Tuning a nanobody against a bacterial VOC domain protein

A proline juts from a loop on the target, a bacterial VOC domain-containing protein, offering a nonpolar ring among backbone groups that can form hydrogen bonds. The binder is a nanobody of 121 residues. Every structure and binding change here is a computer prediction, not an observation.

Target sequence: MGAHVIHFEVVGKDGPALQSFYSKVFDWTLDTNNPGGYGMYRPGDGEGIAGGIGASQDGGPGHVTFYVHAEDPEATLRRVEAAGGRVLMPLTEIAPETTIALFADPEGHVVGLM

Starting nanobody: QVQLQESGGGLVQAGGSLRLSCAASGTTYKIPVMGWYRQAPGKEREFVAAINRVGRTRYADSVKGRFTISRDNAKNTVYLQMNSLKPEDTAVYYCAVLFGGWSGAFSKTYWGQGTQVTVSS

In silico complex, binder last:
């Protein structure tokens, strides 16, 4: 009954440089055809976790994080708080039909939930 | 609902200039990235330019030095100044806005209806 990690994310100051780094190290092909230039990685043959490499769009330093899918995100956020975490952004519609939340674990690492 | 209204397209002679604008409405969320794509007949839609909220820009190689993108955050409006236009710039130009730009996988791109730019030789 464990929830799944469905996406990883690496965001930094120089998106193209990061995208070049990961492509060279791991032989990834990244799809950057979007307004933000975010490099989409999809694992071959259905093994592994999809994710993306890109630039911070707000001038911040970026992050390395992952997103977990929860069947009941509201209940999961309550469990986060009960376990010593902190809700940073409650479930928020960031686009039509797309709702996510962000929380911090007890050591302050930011993790996504959807 | 997000609504995008493009304007400024038209017919121009080669070497001329046009300025496109696109106003976004129907949202309370700040728009992280705004930009332009274009599509010529029989070709796939291609990236032209984008600008984020802090003013960082990206351009396709084919337009660098000729096109300039800018935005007015207070009006949620993006502009594309197109100078030294060539016949190969002829296309439908689409405004594009990206929400949720801190996560590319969960970000959504919204498109305008398009505005025709025709550059005659």
């Amino acid at each position: 009954m464990g929830a799944h990690v469905i996406h990883f994310e690496v965001v930094g100051k120089d998106g193209p440089a990061l995208q070049s780094f990961y492509s060279k190290v791991f032989d990834w092909t990244l799809d950057t055809n979007n307004p933000g230039g975010y490099g989409m990685y999809r694992p071959g043959d259905g093994e592994g976790i999809a994710g993306g490499i890109g630039a911070s769009q707000d001038g911040g330093p970026g992050h390395v994080t992952f997103y977990v899918h929860a069947e009941d995100p509201e209940a999961t956020l309550r469990r986060v708080e009960a376990a010593g975490g902190r809700v940073l952004m409650p479930l928020t519609e960031i686009a039509p039909e797309t709702t996510i939340a962000l929380f911090a674990d007890p050591e302050g690492h930011v993790v996504g939930l959807m | 609902q997000v609504q995008l209204q493009e304007s400024g397209g038209g017919l121009v002679q080669a070497g001329g200039s046009l300025r496109l604008s696109c106003a976004a409405s129907g949202t309370t969320y700040k728009i992280p990235v705004m930009g332009w794509y274009r599509q010529a007949p029989g070709k796939e839609r291609e990236f032209v330019a984008a600008i984020n909220r802090v003013g960082r820009t990206r351009y396709a190689d084919s337009v660098k030095g000729r096109f300039t993108i800018s935005r007015d955050n207070a009006k949620n409006t993006v502009y594309l100044q197109m100078n030294s236009l060539k016949p190969e710039d002829t296309a439908v130009y689409y405004c594009a806005v990206l929400f949720g730009g801190w996560s590319g996988a969960f970000s959504k791109t919204y498109w305008g209806q398009g505005t025709q730019v025709t550059v005659s030789s």

Numbering is sequential along each chain. The nanobody surrounds that proline, target Pro35, while its CDR3 loop reaches strands bearing target His7, Glu9 and Tyr67. Each mutant is built on and compared with the current lead, initially the starting nanobody. Mutations are always in the binder, and the residues they touch are the target's.

In CDR3, glycine 104 bonds to Glu9 through its backbone, and threonine 109 rests on Pro35. Is changing glycine 104 to tyrosine and threonine 109 to methionine a gain or a loss?

Result: a predicted loss. No reliable pose emerges, so the contacts cannot explain it.

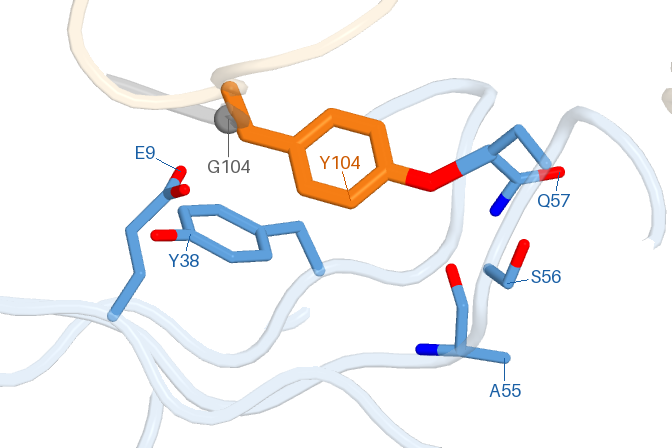
Glycine 104 to tyrosine near target Glu9 and Tyr38, with the old side chain gray, the new one orange and target residues blue. Each close-up shows one of several predicted models, with close polar atoms joined by dashes; the text counts only contacts that most of the models share.

Alanine 96 of CDR3 only grazes Pro35. How does alanine 96 to tyrosine, with glycine 104 to tryptophan, compare with the current lead?

Result: it probably matches the lead, which stays. Tyr96 lies against Pro35 and bonds to its backbone, while Trp104 keeps the Glu9 bond and meets Tyr38. Binder Val33 and Tyr37 lose contacts with the proline's loop, perhaps cancelling the gains.

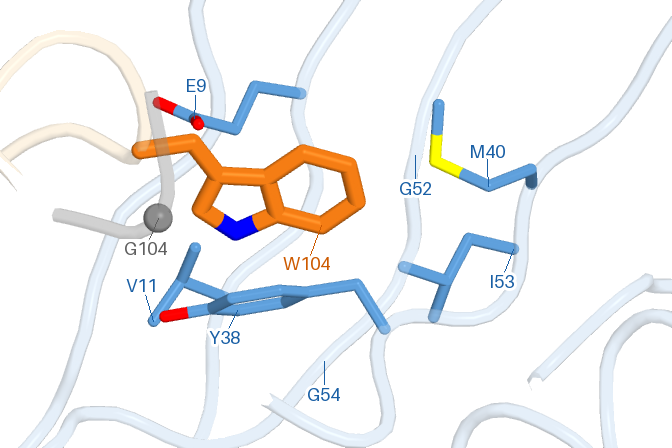
Glycine 104 to tryptophan near target Glu9 and Tyr38, with the old binder laid onto the new pose.

Valine 33 of CDR1 touches Pro35, Gly36 and Gln57, and phenylalanine 99 of CDR3 touches Ala95. Do valine 33 to tryptophan and phenylalanine 99 to leucine hold the target more firmly?

Result: yes, more firmly by prediction, and both are carried forward. Trp33 covers Pro35 and Gly36, Leu99 keeps Ala95, and binder Arg56 now reaches Asp58, although some hydrogen bonds elsewhere go. A broad ring may suit this flat stretch of loop, but neither mutation is tested alone.

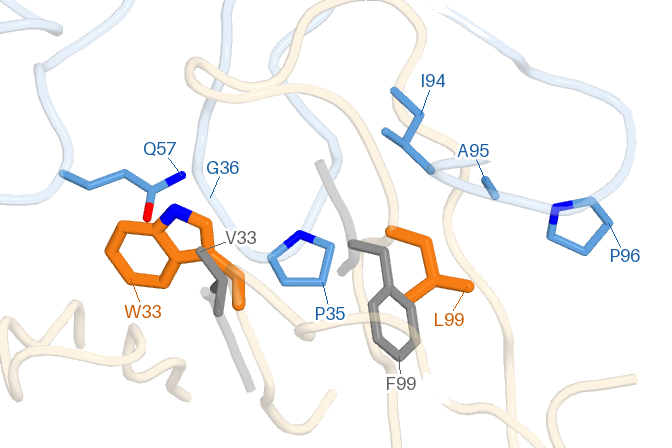
Valine 33 to tryptophan and phenylalanine 99 to leucine, with target Pro35, Gly36 and Ala95.

Proline 32 of CDR1 brushes Gln57, and leucine 98 of CDR3 sits against Pro35. Do proline 32 to asparagine and leucine 98 to phenylalanine make a better, worse or equivalent binder?

Result: a better binder in the model, and the new lead. Asn32 still only brushes Gln57, but Phe98 spreads over Asn34, Pro35, Tyr38 and Met40. That wider coverage may help, as may freeing the CDR1 backbone from proline.

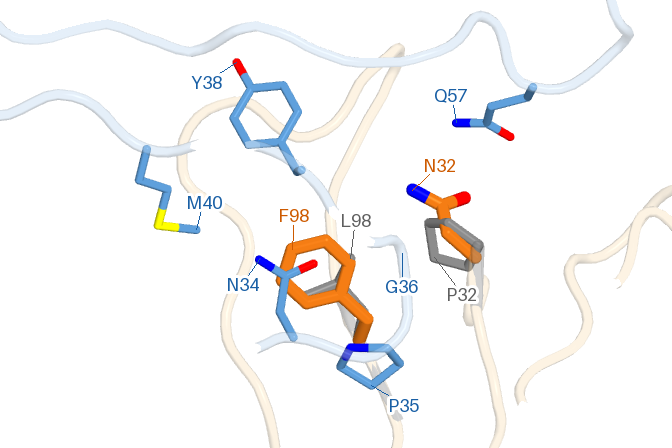
Leucine 98 to phenylalanine and proline 32 to asparagine, with target Pro35, Tyr38 and Gln57.

Arginine 58 of CDR2 bonds to the Pro35 backbone and touches Gly36, while leucine 99 meets Ala95. True or false: arginine 58 to tyrosine with leucine 99 to threonine would outperform the lead?

Result: false, it is predicted to underperform badly, with no dependable pose. Tyrosine may be unable to replace arginine's flexible reach to a backbone oxygen, though the shorter threonine could also matter.

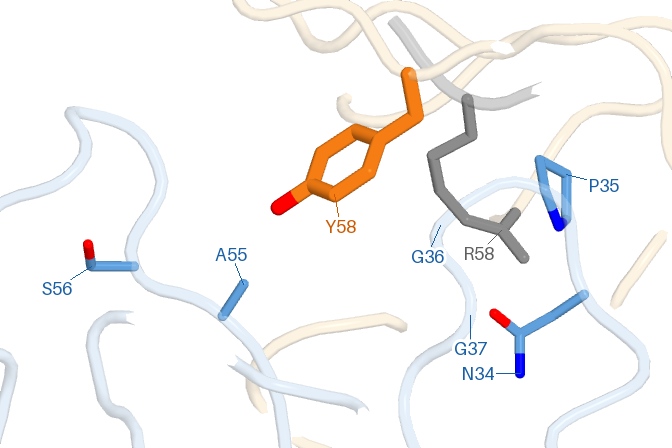
Arginine 58 to tyrosine near target Asn34, Pro35 and Gly36.

Tyrosine 29 of CDR1 bonds to Glu93 and lies along Glu93 through Pro96, while phenylalanine 98 covers Pro35 and its neighbours. Are tyrosine 29 to leucine and phenylalanine 98 to glutamate a gain or a loss?

Result: a predicted gain, and both join the lead. Leu29 touches just Glu93 and Ala95, and Glu98 keeps Pro35 while bonding to the Gly36 backbone. Binder Asn32 now bonds to Gln57, and binder Gly100 pairs backbones with Ile94. Well-placed hydrogen bonds apparently outweigh the lost aromatic surface.

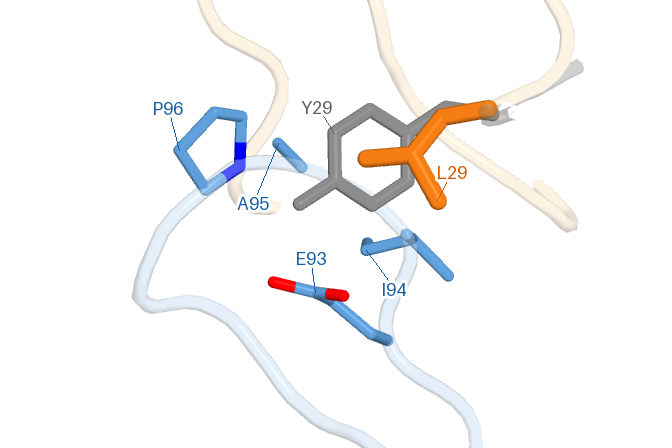
Tyrosine 29 to leucine beside target Glu93, Ile94, Ala95 and Pro96.

Arginine 58 now bonds to the backbones of both Asn34 and Pro35, and glycine 104 merely skims Tyr38 and Gln57. How does arginine 58 to tyrosine, with glycine 104 to asparagine, compare?

Result: it probably falls far below the lead. The model again cannot place the binder with confidence, which casts suspicion on the recurring arginine replacement.

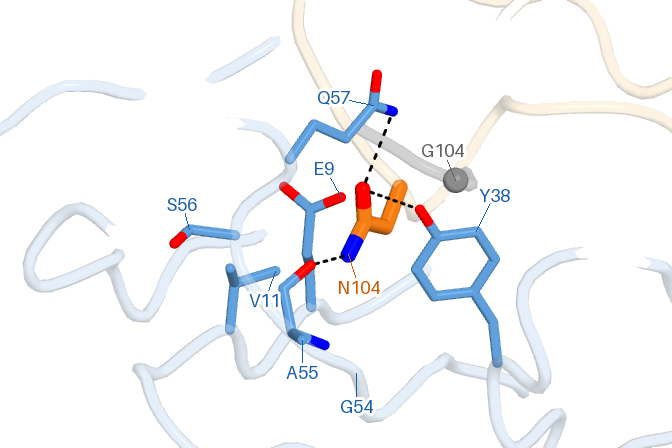
Glycine 104 to asparagine near target Glu9, Tyr38 and Gln57.

In CDR3, the backbone of glycine 101 bonds to Gln57, and phenylalanine 106 nestles against Ile6, His7, Tyr67 and Met114. Do glycine 101 to serine and phenylalanine 106 to isoleucine tighten the grip?

Result: no, the predicted grip is much weaker. Ser101 loses the bond, and Ile106 misses Ile6. The loop may need glycine's flexibility, and a branched side chain may fill the strand patch less well than a ring.

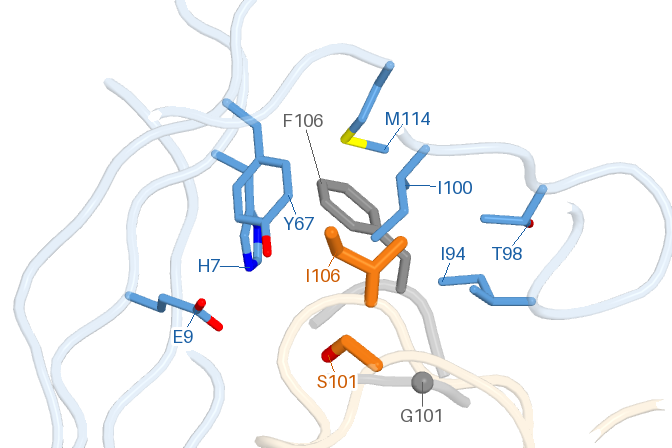
Phenylalanine 106 to isoleucine and glycine 101 to serine, with target His7, Tyr67, Ile94 and Met114.

Tryptophan 33 covers Pro35 and Gly36, and arginine 56 of CDR2 leans on Asp58. Are tryptophan 33 to leucine and arginine 56 to lysine better, worse or equivalent?

Result: far worse in the model. Leu33 touches the same two residues, but Lys56 leaves Asp58 and only grazes Lys13, while the bonds around Gln57 rearrange. Keeping the positive charge seems insufficient, though the smaller surface at 33 may share the blame.

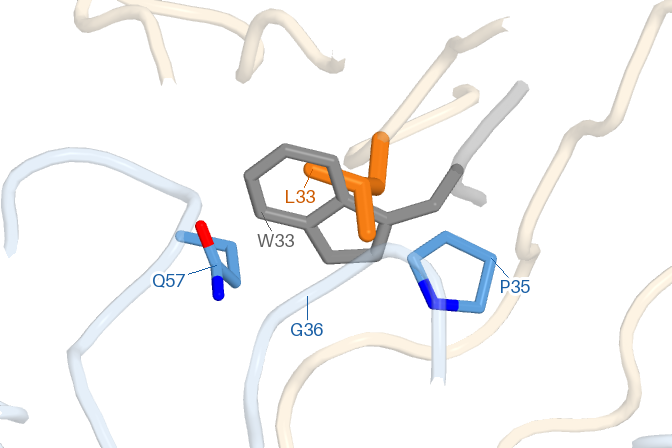
Tryptophan 33 to leucine beside target Pro35, Gly36 and Gln57.

In CDR3, leucine 99 touches Ala95 and Pro96, and tyrosine 110 rests on Pro96. True or false: leucine 99 to tryptophan with tyrosine 110 to isoleucine would beat the lead?

Result: false, it is expected to underperform. Trp99 reaches the same partners, Ile110 makes no lasting contact, and binder Leu29 loses Glu93 and Ala95. Aromatic rings sit well on proline, so removing the tyrosine plausibly costs something.

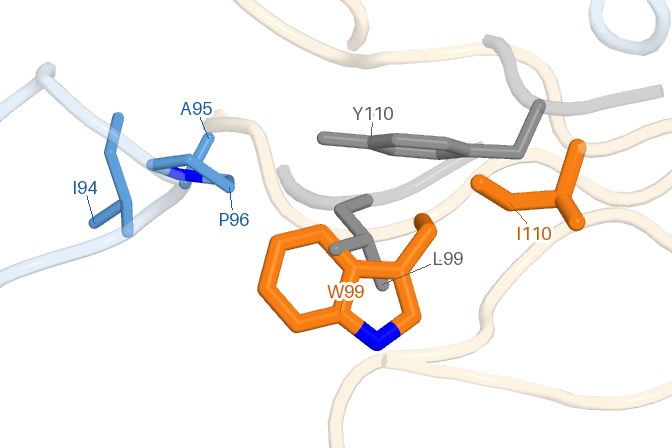
Leucine 99 to tryptophan and tyrosine 110 to isoleucine, with target Ala95 and Pro96.

Asparagine 32 bonds to Gln57, which glycine 104 only skims. Are asparagine 32 to phenylalanine and glycine 104 to leucine a gain or a loss?

Result: a large predicted loss. Phe32 cannot make the side-chain bond, and binder Trp102 also loses its backbone bond to Gln57. Leu104 gains contact with Tyr38, apparently too little to compensate.

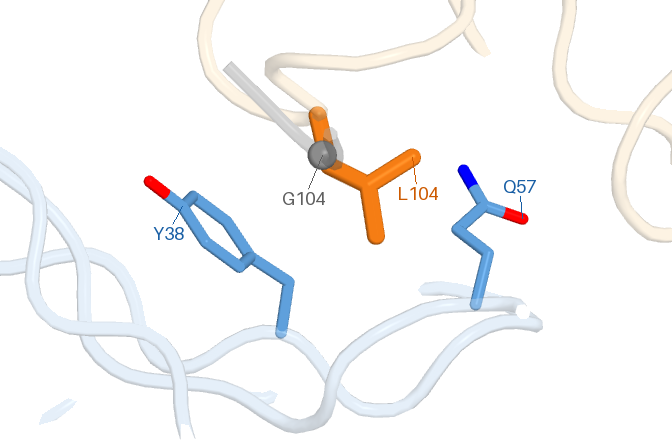
Glycine 104 to leucine beside target Tyr38 and Gln57.

Leucine 99 lies on Ala95 and Pro96, and glycine 101 bonds to Gln57. How do leucine 99 to methionine and glycine 101 to aspartate compare with the lead?

Result: they probably underperform it. Met99 keeps both contacts, but Asp101 loses the bond, as serine did. This suggests that a side chain at 101 disturbs the backbone's approach to Gln57.

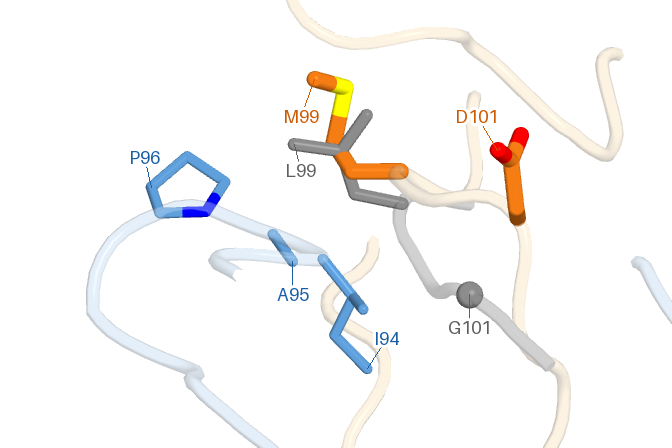
Leucine 99 to methionine and glycine 101 to aspartate, with target Ile94, Ala95 and Pro96.

Leucine 29 touches Glu93 and Ala95, and phenylalanine 106 occupies the strand patch. Do leucine 29 to methionine and phenylalanine 106 to tyrosine hold the target more firmly?

Result: no, much less firmly by prediction. Met29 adds Ile94, but Tyr106 trades Ile6 and Tyr67 for Thr98. The extra hydroxyl may push the ring out of its seat.

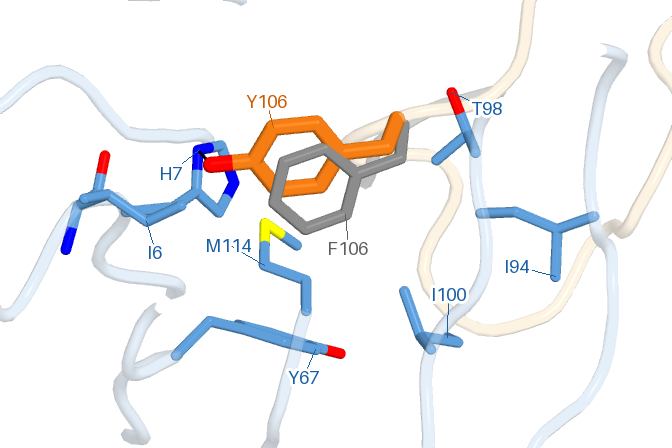
Phenylalanine 106 to tyrosine among target Ile6, His7, Tyr67, Thr98 and Met114.

Glycine 104 has only faint contacts, whereas phenylalanine 106 is well surrounded. Are glycine 104 to glutamine and phenylalanine 106 to leucine better, worse or equivalent?

Result: a far worse binder, as modelled. Gln104 bonds to Glu9 and Ala55, yet Leu106 misses Ile6, and binder Trp102 lets go of Gln57. Extra hydrogen bonds do not seem to repay those losses.

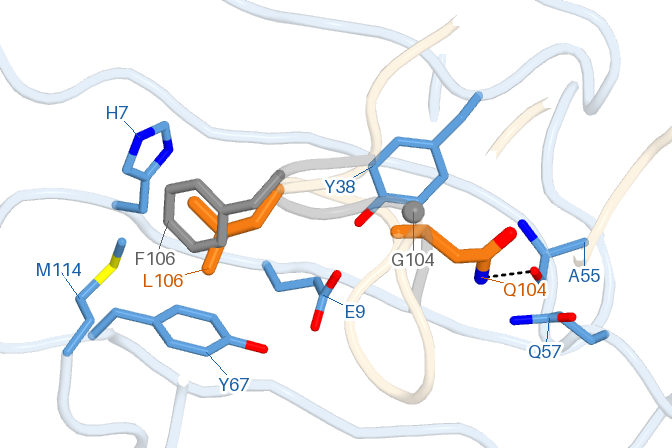
Phenylalanine 106 to leucine and glycine 104 to glutamine, with target His7, Glu9, Ala55 and Tyr67.

Arginine 58 grips the backbone around Pro35, while lysine 108 of CDR3 touches Ala95 and bonds to the Pro96 backbone. True or false: arginine 58 to valine with lysine 108 to asparagine would outperform the lead?

Result: false, it is predicted to fall far short, and no trustworthy pose appears. Both replacements may be too short to reach those backbone oxygens.

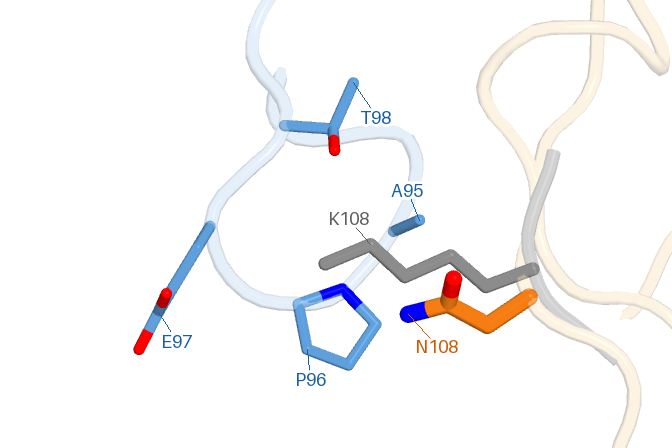
Lysine 108 to asparagine near target Ala95, Pro96 and Glu97.

Arginine 56 leans on Asp58, and phenylalanine 106 sits by Ile6 and Tyr67. Are arginine 56 to tyrosine and phenylalanine 106 to glutamate a gain or a loss?

Result: a large computed loss. Tyr56 leaves Asp58, and Glu106 touches only Thr98 and Met114. A charge probably suits this largely nonpolar patch poorly.

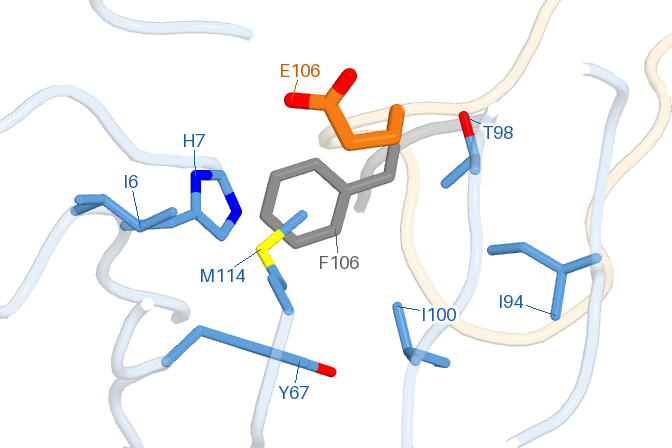
Phenylalanine 106 to glutamate near target Ile6, His7, Tyr67, Thr98 and Met114.

In CDR2, alanine 50 sits against Pro35, and asparagine 52 bonds to the Gln57 backbone. How do alanine 50 to glutamine and asparagine 52 to aspartate compare with the lead?

Result: they probably underperform it by far, with no credible pose. Glutamine might crowd the proline, and aspartate lacks the amide that lets asparagine donate a hydrogen bond.

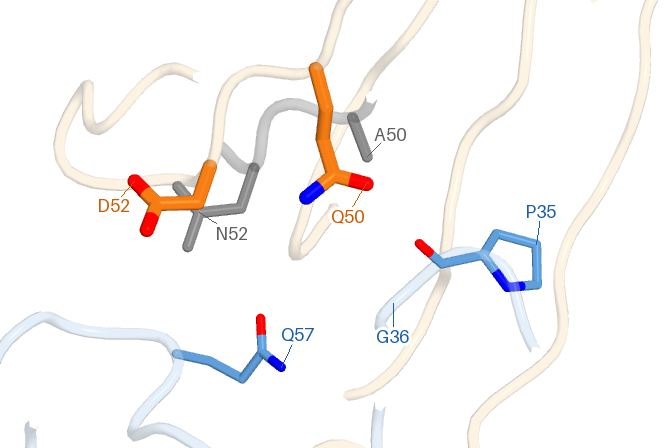
Alanine 50 to glutamine and asparagine 52 to aspartate, with target Pro35, Gly36 and Gln57.

The best design carries Leu29, Asn32, Trp33, Glu98 and Leu99. It is predicted to bind far better than the starting nanobody, with a confidently modelled interface.

Final nanobody: QVQLQESGGGLVQAGGSLRLSCAASGTTLKINWMGWYRQAPGKEREFVAAINRVGRTRYADSVKGRFTISRDNAKNTVYLQMNSLKPEDTAVYYCAVELGGWSGAFSKTYWGQGTQVTVSS

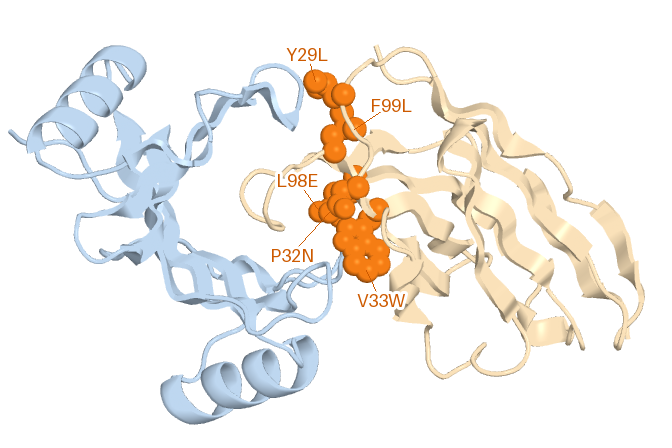
The final complex, with the target pale blue, the binder pale orange and side chains that differ from the start as orange spheres.

Because mutations came in pairs, the lessons for single positions are inferences. Around target Pro35, the predictions favor close packing from binder Trp33 and a small Ala50, with hydrogen bonds to the loop's backbone from Tyr37, Arg58 and Glu98. Target Gln57 wants polar partners, supplied by binder Asn32, Asn52 and the backbones of Gly101 and Trp102, while target Asp58 appears to prefer arginine at 56.

Along target Glu93 to Pro96, the favored binder residues are leucines at 29 and 99, a long Lys108 and an aromatic Tyr110. On the strands, binder Trp102 and Phe106 provide the nonpolar surface, and only phenylalanine, of the residues tried at 106, reaches target Ile6. The predictions argue against replacing Phe106 or either arginine, against a side chain at 101, and against counting on one at 104, where no mutant improved on its lead.